Minibinder variants against a Corynebacterium HNH endonuclease

The binder covered a patch of a Corynebacterium HNH endonuclease made up of strands, nearby loops and part of a helix. The surface mixed hydrophobic side chains with charged ones, including several arginines.

Target sequence: MTIALPTSLRIDHLLPSLCPSEELNGIKLCDDGFGDSPASLQLSRTLSMSLVHGTGVEAKRVSQRAVDDMGLTVRQAWDTAALNLQRRALTQQGLRFFTRPAELGLSRKESGLEVRVHRCAVSSWLAHPQAFVILDNHLQRLSQALSITYLVPDAHTLYALFNVSPQRATELAYRAAELRPRHRPPLSLQPLVLANGFPLEV

Starting binder sequence: MNLTGLELSKLLMKRVKKGIKELKKIRKKAKKEGASKKALKEVEDILKEFKETLEAMKKGEFYDYSAVLNVLEKLFNQ

Predicted starting complex, target first:
């Protein structure tokens, strides 16, 4: 007798995901037809938010059907994903964001921090307004900056630039894209700012 | 006009250095007032964290500043 392990989605493994809109185009995540599309919210022509289950090489996009099967609205699933993200970073001493001066990663003289997190894609912190506000507040506490511009060349690379002009931010976004490891899919070539909890291309 | 990256990065190091200075004052006062061994160890542990944070910044390592930020806010009401 062969025992098959259950292959169900776990609500506590949902995470928010930032991705290129074109990655979601035409994708079917199950064979049910209606509801096959990824659970997603389009931010712009080029940038979208979606849901994933798990992390790393095991991460899978979550379909609208799967969200419905969990008994959740898209909003509830998305909010749950943001809570899961926060729990992964939380310790007795607070949320764990690991930073270093951005100039070391970009090899360019500029005010900013490169940000890393454990156990998830750092870009997930931009894919829900609660998470993005938490990250932005943390970086404001570190920098005392008047403005923060974000560069996210791939899902696992995040730079926060402090008090930079839009032109300079664009130059550094291309630099970050040049440095992107070839095996990582590109995410965004445009600098982003926090606007009402969401990433806005500038 | 924008500040350079070195100028703004040094602002965080300046805050950490101010915190070390203030924690040393707190330690000195606690010793004079006969604070418990446990209380003095807590101050020493916090000082160690601040010094490690400053060294990580100087070396350009990825480091988590959460504990230092929480203490800085308590020290300076920010």
């Amino acid at each position: 007798m062969t025992i098959a392990l259950p292959t169900s989605l776990r609500i506590d493994h949902l995470l928010p995901s930032l991705c290129p809109s074109e990655e979601l185009n035409g994708i079917k995540l199950c064979d049910d037809g209606f509801g096959d599309s990824p659970a997603s919210l389009q931010l712009s022509r080029t940038l979208s938010m979606s849901l994933v289950h798990g992390t790393g090489v095991e991460a899978k996009r979550v379909s609208q059907r799967a969200v419905d099967d969990m008994g959740l609205t898209v909003r509830q699933a998305w909010d749950t994903a943001a809570l899961n993200l926060q729990r992964r970073a939380l310790t007795q001493q607070g949320l764990r964001f690991f930073t270093r001066p951005a100039e070391l990663g970009l090899s360019r003289k500029e005010s900013g921090l490169e940000v890393r997190v454990h156990r998830c894609a750092v870009s997930s912190w931009l894919a829900h307004p609660q998470a993005f506000v938490i990250l932005d507040n943390h970086l404001q506490r570190l920098s005392q900056a008047l403005s923060i511009t974000y560069l996210v060349p791939d899902a696992h690379t995040l730079y926060a630039l402090f008090n930079v002009s839009p032109q300079r931010a664009t130059e550094l976004a291309y630099r970050a894209a040049e440095l992107r490891p070839r095996h990582r899919p590109p995410l965004s070539l445009q600098p982003l700012v926090l606007a009402n909890g969401f990433p806005l291309e500038v | 006009m924008n500040l350079t990256g070195l100028e703004l990065s040094k602002l965080l190091m300046k805050r950490v250095k101010k915190g070390i200075k203030e924690l040393k004052k707190i330690r000195k006062k606690a010793k004079k007032e006969g604070a418990s061994k446990k209380a003095l160890k807590e101050v020493e542990d916090i000082l160690k964290e601040f010094k490690e944070t400053l060294e990580a910044m100087k070396k350009g390592e990825f480091y988590d500043y959460s504990a230092v930020l929480n203490v800085l806010e308590k020290l300076f009401n920010q």

All structures and binding outcomes described here came from computational prediction, and none was measured.

The binder had 78 residues, so any higher residue number below belongs to the target. At the start, binder F62 and the short strand from Y63 to Y65 lay along target residues R96 to R100. The binder's first and third helices met target R141 and L142, and binder E73 formed a salt bridge with R141. Each round was built on, and compared with, the best design so far, called the template.

1. A67G made predicted binding stronger. A67, in the binder's third helix, had rested against target Q93, whereas glycine held no steady contact. Binder S66 lost its hydrogen bond to the L95 backbone, but the backbones of G5 and L6 gained bonds to target E103. Removing the methyl group may have let the binder settle differently. A67G entered the template.

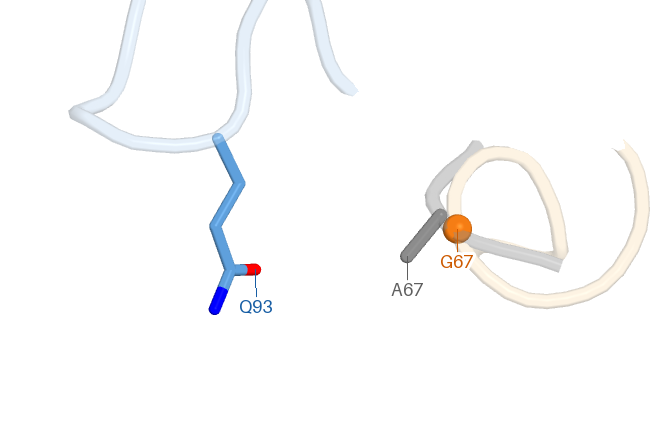
A67G beside target Q93, with the old side chain in gray, the new residue in orange and the target in blue. In every panel, a dashed line is a polar contact in that particular model; the text goes by what most predictions agree on, which may be fewer bonds.

2. Y65T left predicted affinity about the same. The strand tyrosine had leaned on target L142. Threonine kept that contact, touched T99 and hydrogen-bonded to H138 and the F97 backbone. Binder S66 also gained bonds, while N2 traded one partner for another. The added contacts brought no clear benefit, and the template kept Y65.

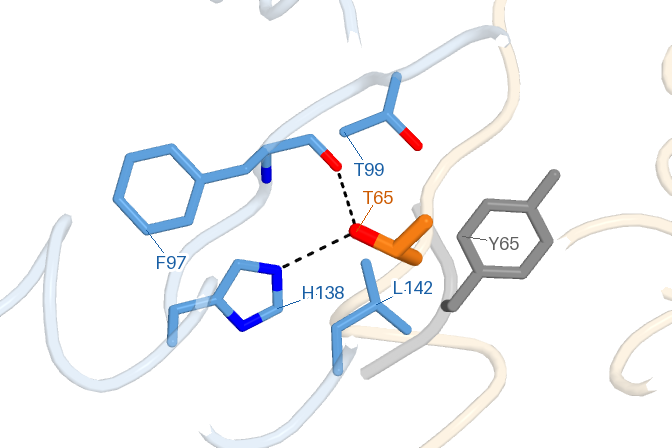
Y65T with target F97, T99, H138 and L142.

3. With E61R/F62Y/D64M, predicted affinity rose. Loop residue 61 only grazed the target in either form. Y62 kept the phenylalanine's packing and added hydrogen bonds to target R100, E114 and R116, polar partners well suited to a hydroxyl. In the strand, M64 gave up the salt bridge to R96 and the contact with F97 but still lay against R96 and F98. This round alone could not divide the credit, and all three mutations were carried forward.

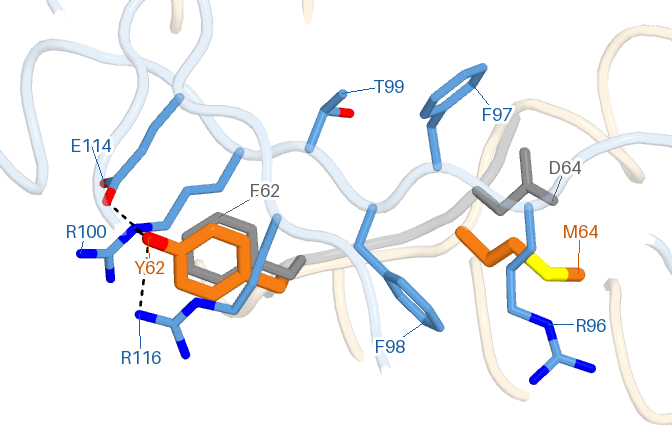
F62Y and D64M with target R96 to R100, E114 and R116.

4. M64N weakened predicted binding. Asparagine touched the same target residues as methionine, R96 and F98, while neighboring Y63 gained a backbone hydrogen bond to T99 and lost its contact with R100. A short polar amide probably covered the F98 ring and the R96 stalk less well than methionine did. M64 stayed.

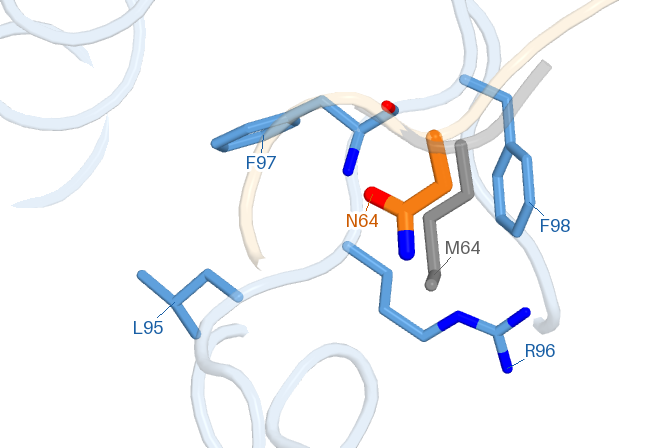
M64N with target L95, R96, F97 and F98.

5. Predicted affinity fell with S9Q/Y62F/M64N. Q9, in the first helix, made fuller contact with target P101 than serine had, but F62 lacked the hydrogen bonds to R100, E114 and R116, and binder L6 lost its backbone bond to E103. Since M64N had already been unfavorable alone, the effect of the other two mutations was unresolved. The template was unchanged.

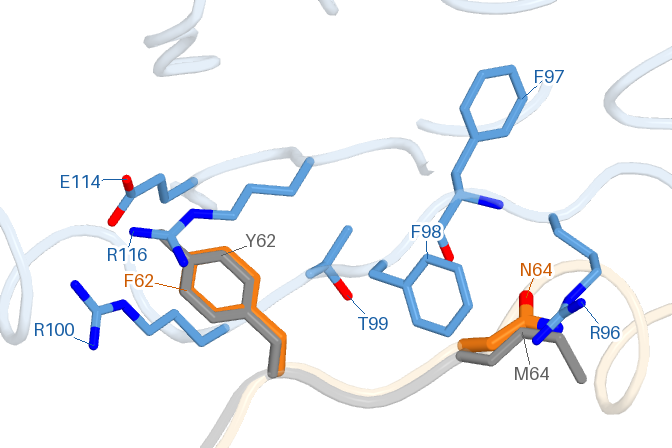
Y62F and M64N with target R96 to R100, E114 and R116.

6. N2L/Y65L/E73D made predicted binding much weaker. In the template, N2 in the opening loop had hydrogen-bonded to target F162 and N163, Y65 had paired with the F97 backbone and touched L142, and E73 had held the salt bridge to R141. The variant could not be placed reliably on the target, so its contacts were unknown and no single mutation could be blamed. It was set aside.

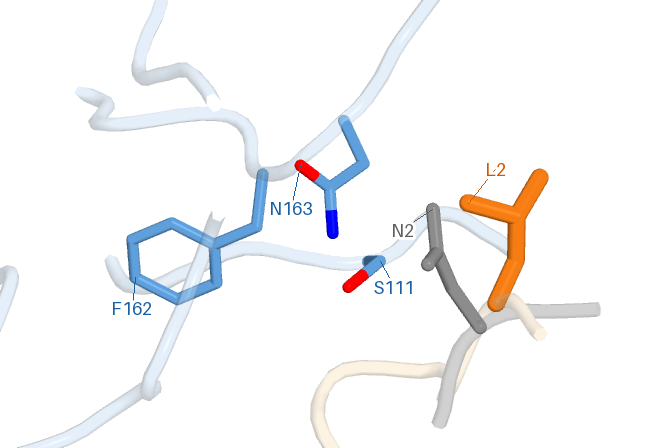
N2L with target S111, F162 and N163.

7. Y62F on its own lowered predicted affinity. Without the hydroxyl, the ring made no hydrogen bonds to target R100, E114 or R116, and its packing shrank to T99 and R100. This suggested that the hydroxyl held the ring against the charged patch and had contributed to the gain in round 3. Y62 was retained.

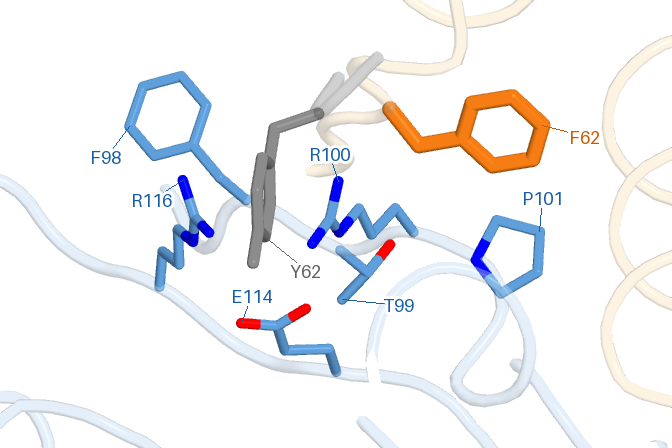
Y62F with target F98 to P101, E114 and R116.

8. After R61K, predicted binding was weaker. Both side chains were positively charged, and both merely brushed target T99 and R100 from the binder's loop. The contacts did not explain the difference. R61 remained in the template.

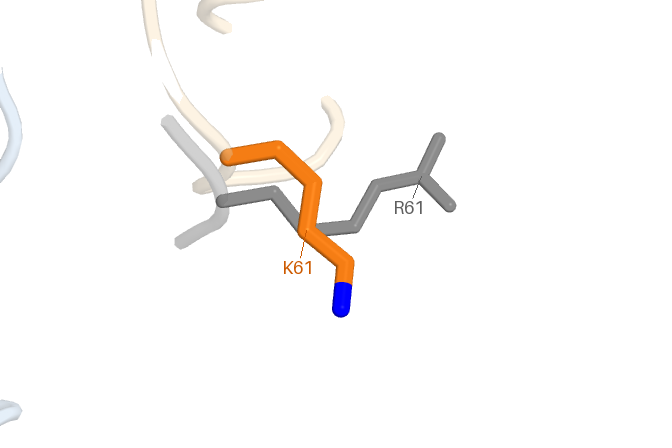
R61K, with no target residue near enough to be drawn.

9. Y62Q/M64N/E73D caused a steep fall in predicted affinity. The mutations removed the ring that had lain on target F98 to R100, repeated the asparagine of round 4 and shortened the acid that had reached R141. Any of these could have contributed, but the prediction gave no trustworthy arrangement of the complex to examine. None was kept.

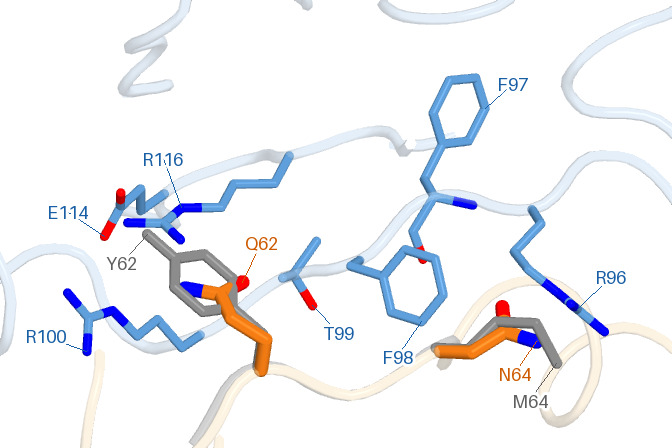
Y62Q and M64N with target R96 to R100, E114 and R116.

10. With Y63Q, predicted binding was far weaker. Y63 had paired with the backbone of target T99 and rested on T99 and R100, whereas glutamine lay against R96 and F98. The strand appeared to slip by one residue, with binder Y62 now pairing with T99 and M64 with F97. Y62 also lost its F98 contact and its bonds to R100 and E114, losses for which a flexible glutamine may have offered little in return. The template stood.

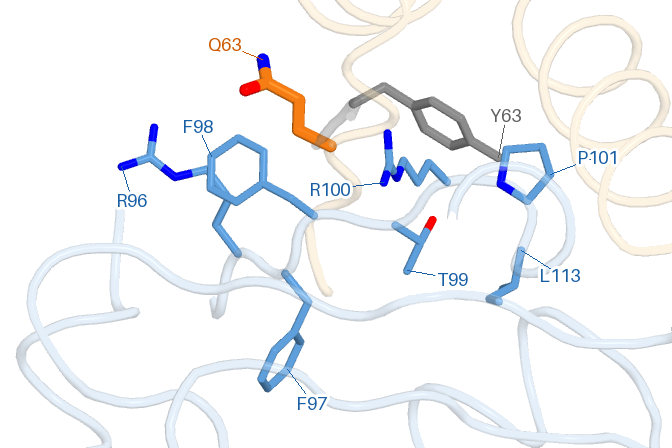
Y63Q with target R96 to P101 and L113.

11. N2Y sharply reduced predicted affinity. Asparagine had sat against target S111 and hydrogen-bonded to N163 and the F162 backbone, while tyrosine only skimmed S111. Binder N70 also lost a bond to the Q93 backbone. The bulky ring probably could not reproduce the small amide's close polar fit, and N2 was kept.

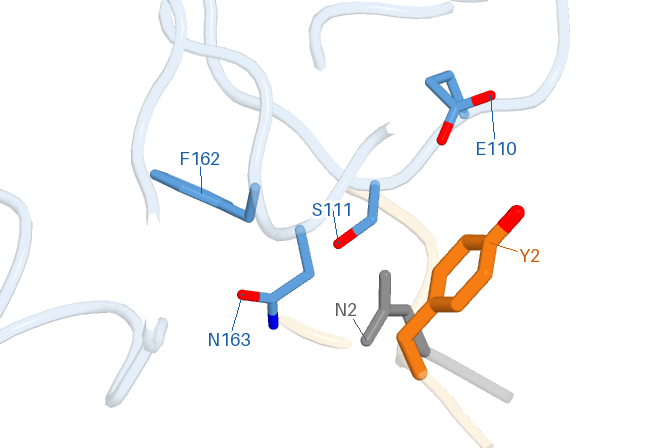
N2Y with target E110, S111, F162 and N163.

12. Y63P strengthened predicted binding. The binder shifted on the target, and proline lay against R96 and F98 in place of the tyrosine's contacts with T99 and R100. Binder Y62 and M64 paired with the backbones of T99 and F97, and E49 reached Q93, while Y62 lost its F98 contact and its bond to R100. These changes closely resembled those of round 10, so contacts alone did not explain the opposite outcome. Proline's rigid, nonpolar ring may have steadied the new alignment and fitted F98 better than glutamine. This variant became the template.

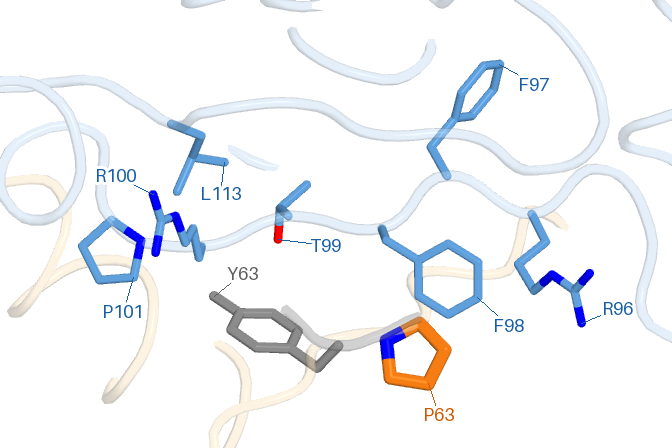
Y63P with target R96 to P101 and L113.

13. Predicted affinity dropped steeply with Y65G. In the shifted arrangement, Y65 had spread across target T91, Q93 and R96, and glycine made only glancing contacts. A new salt bridge from binder E49 to R96 did not compensate. Losing the ring probably both uncovered this surface and loosened the strand. Y65 stayed.

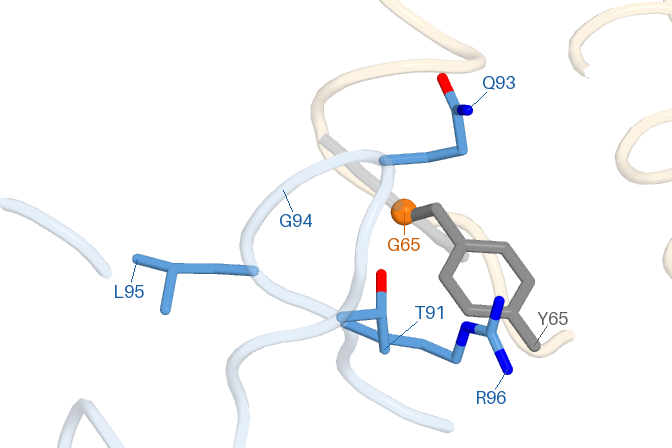
Y65G with target T91 and Q93 to R96.

14. L8S/S9E/N70I gave much weaker predicted binding. In the first helix, L8 had nestled among target L113, S143 and F162, and S9 had touched P101. In the third, N70 had hydrogen-bonded to R141. The variant's position on the target was uncertain, so lost hydrophobic packing and a lost hydrogen bond were only plausible causes. The mutations were dropped.

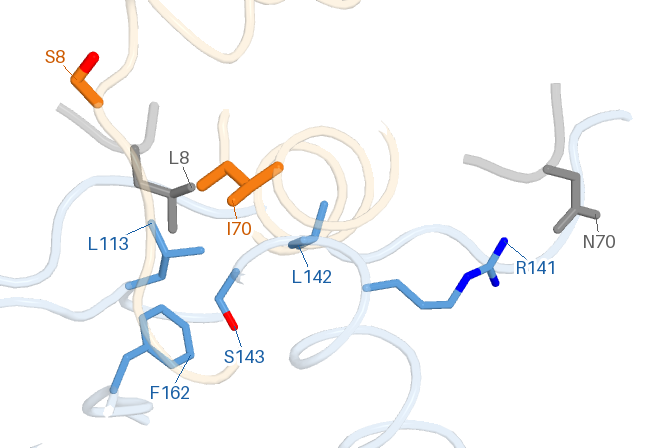
L8S and N70I, laid onto the template's pose, with target L113, R141, L142, S143 and F162.

15. M64A lowered predicted affinity. Alanine preserved the backbone hydrogen bonds to target F97 and H138 and still touched L142, but binder P63 lost contact with R96, and Y65 with T91. The longer methionine may have filled the space beside L142 better and helped seat its neighbors. It remained in the template.

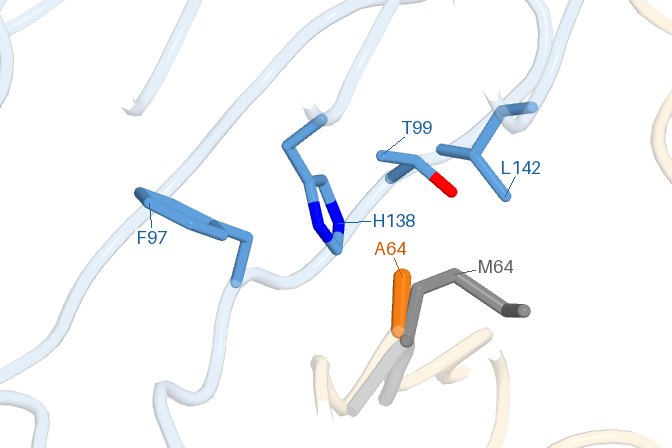
M64A with target F97, T99, H138 and L142.

16. E73I left predicted binding far weaker. Isoleucine still touched target R141 from the third helix but could not form the salt bridge, and binder P63 lost its contact with R96. Charge pairing, more than simple contact, appeared to matter here. E73 was retained.

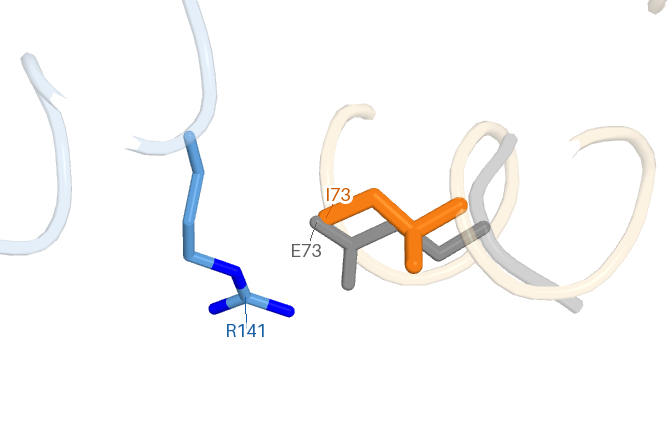
E73I with target R141.

17. Predicted affinity rose with E49D. Glutamate, in the second helix, had rested against target Q93, and aspartate kept that contact while adding a hydrogen bond. The shorter side chain probably placed its carboxylate better for the glutamine's amide. E49D joined the template.

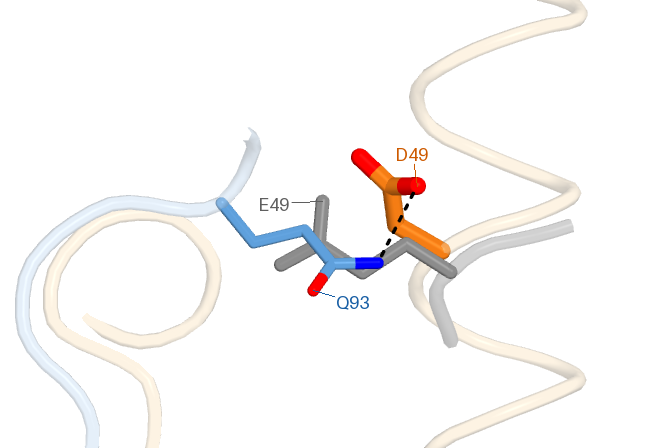
E49D with target Q93.

18. N70W made predicted binding weaker. Asparagine had hydrogen-bonded to target R141, whereas tryptophan found no lasting contact, and adjacent L69 also lost touch with R141. The large ring seemed a poor match for this polar site, and the mutation was not kept.

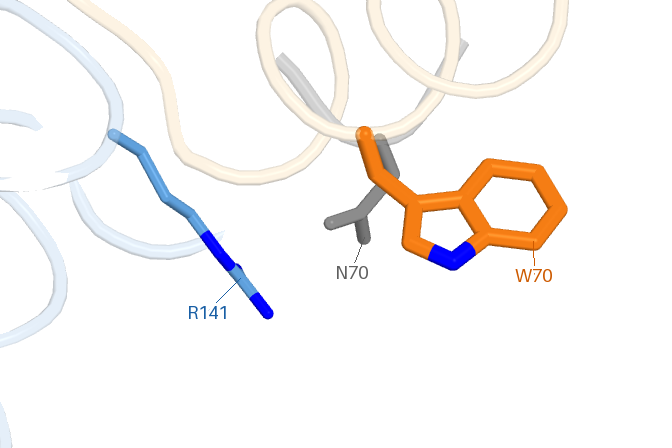
N70W with target R141.

The best design was the template from round 17, E49D/E61R/F62Y/Y63P/D64M/A67G relative to the start. Its predicted binding was far stronger than that of the starting design, and its interface was modelled with confidence.

Final binder sequence: MNLTGLELSKLLMKRVKKGIKELKKIRKKAKKEGASKKALKEVEDILKDFKETLEAMKKGRYPMYSGVLNVLEKLFNQ

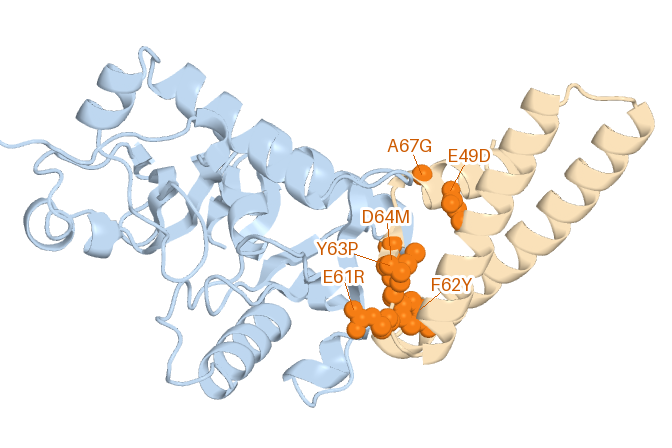
The whole final complex, with the target in pale blue, the binder in pale orange and side chains that differ from the start as orange spheres.

Overall, the predictions favored a binder whose residues 62 to 67 formed backbone hydrogen bonds along target Q93 to T99. That segment did best with proline at 63 against R96 and F98, methionine at 64 beside L142, tyrosine at 65 over T91, Q93 and R96, and glycine at 67. Tyrosine was preferred to phenylalanine at 62, and arginine to lysine at 61, although both comparisons preceded the shift in pose, as did the tolerance of threonine at 65.

Around that segment, the predictions favored glutamate at 73 and asparagine at 70 for target R141, and aspartate at 49 for Q93. Binder leucines 8, 12 and 69 covered the hydrophobic surface of L113, L142 and F162, though none was tested alone. The changes to avoid, judged by predicted affinity, were a nonpolar replacement for E73, glycine at 65, glutamine at 63, short side chains at 64, and bulky aromatic rings in place of the asparagines at 2 and 70.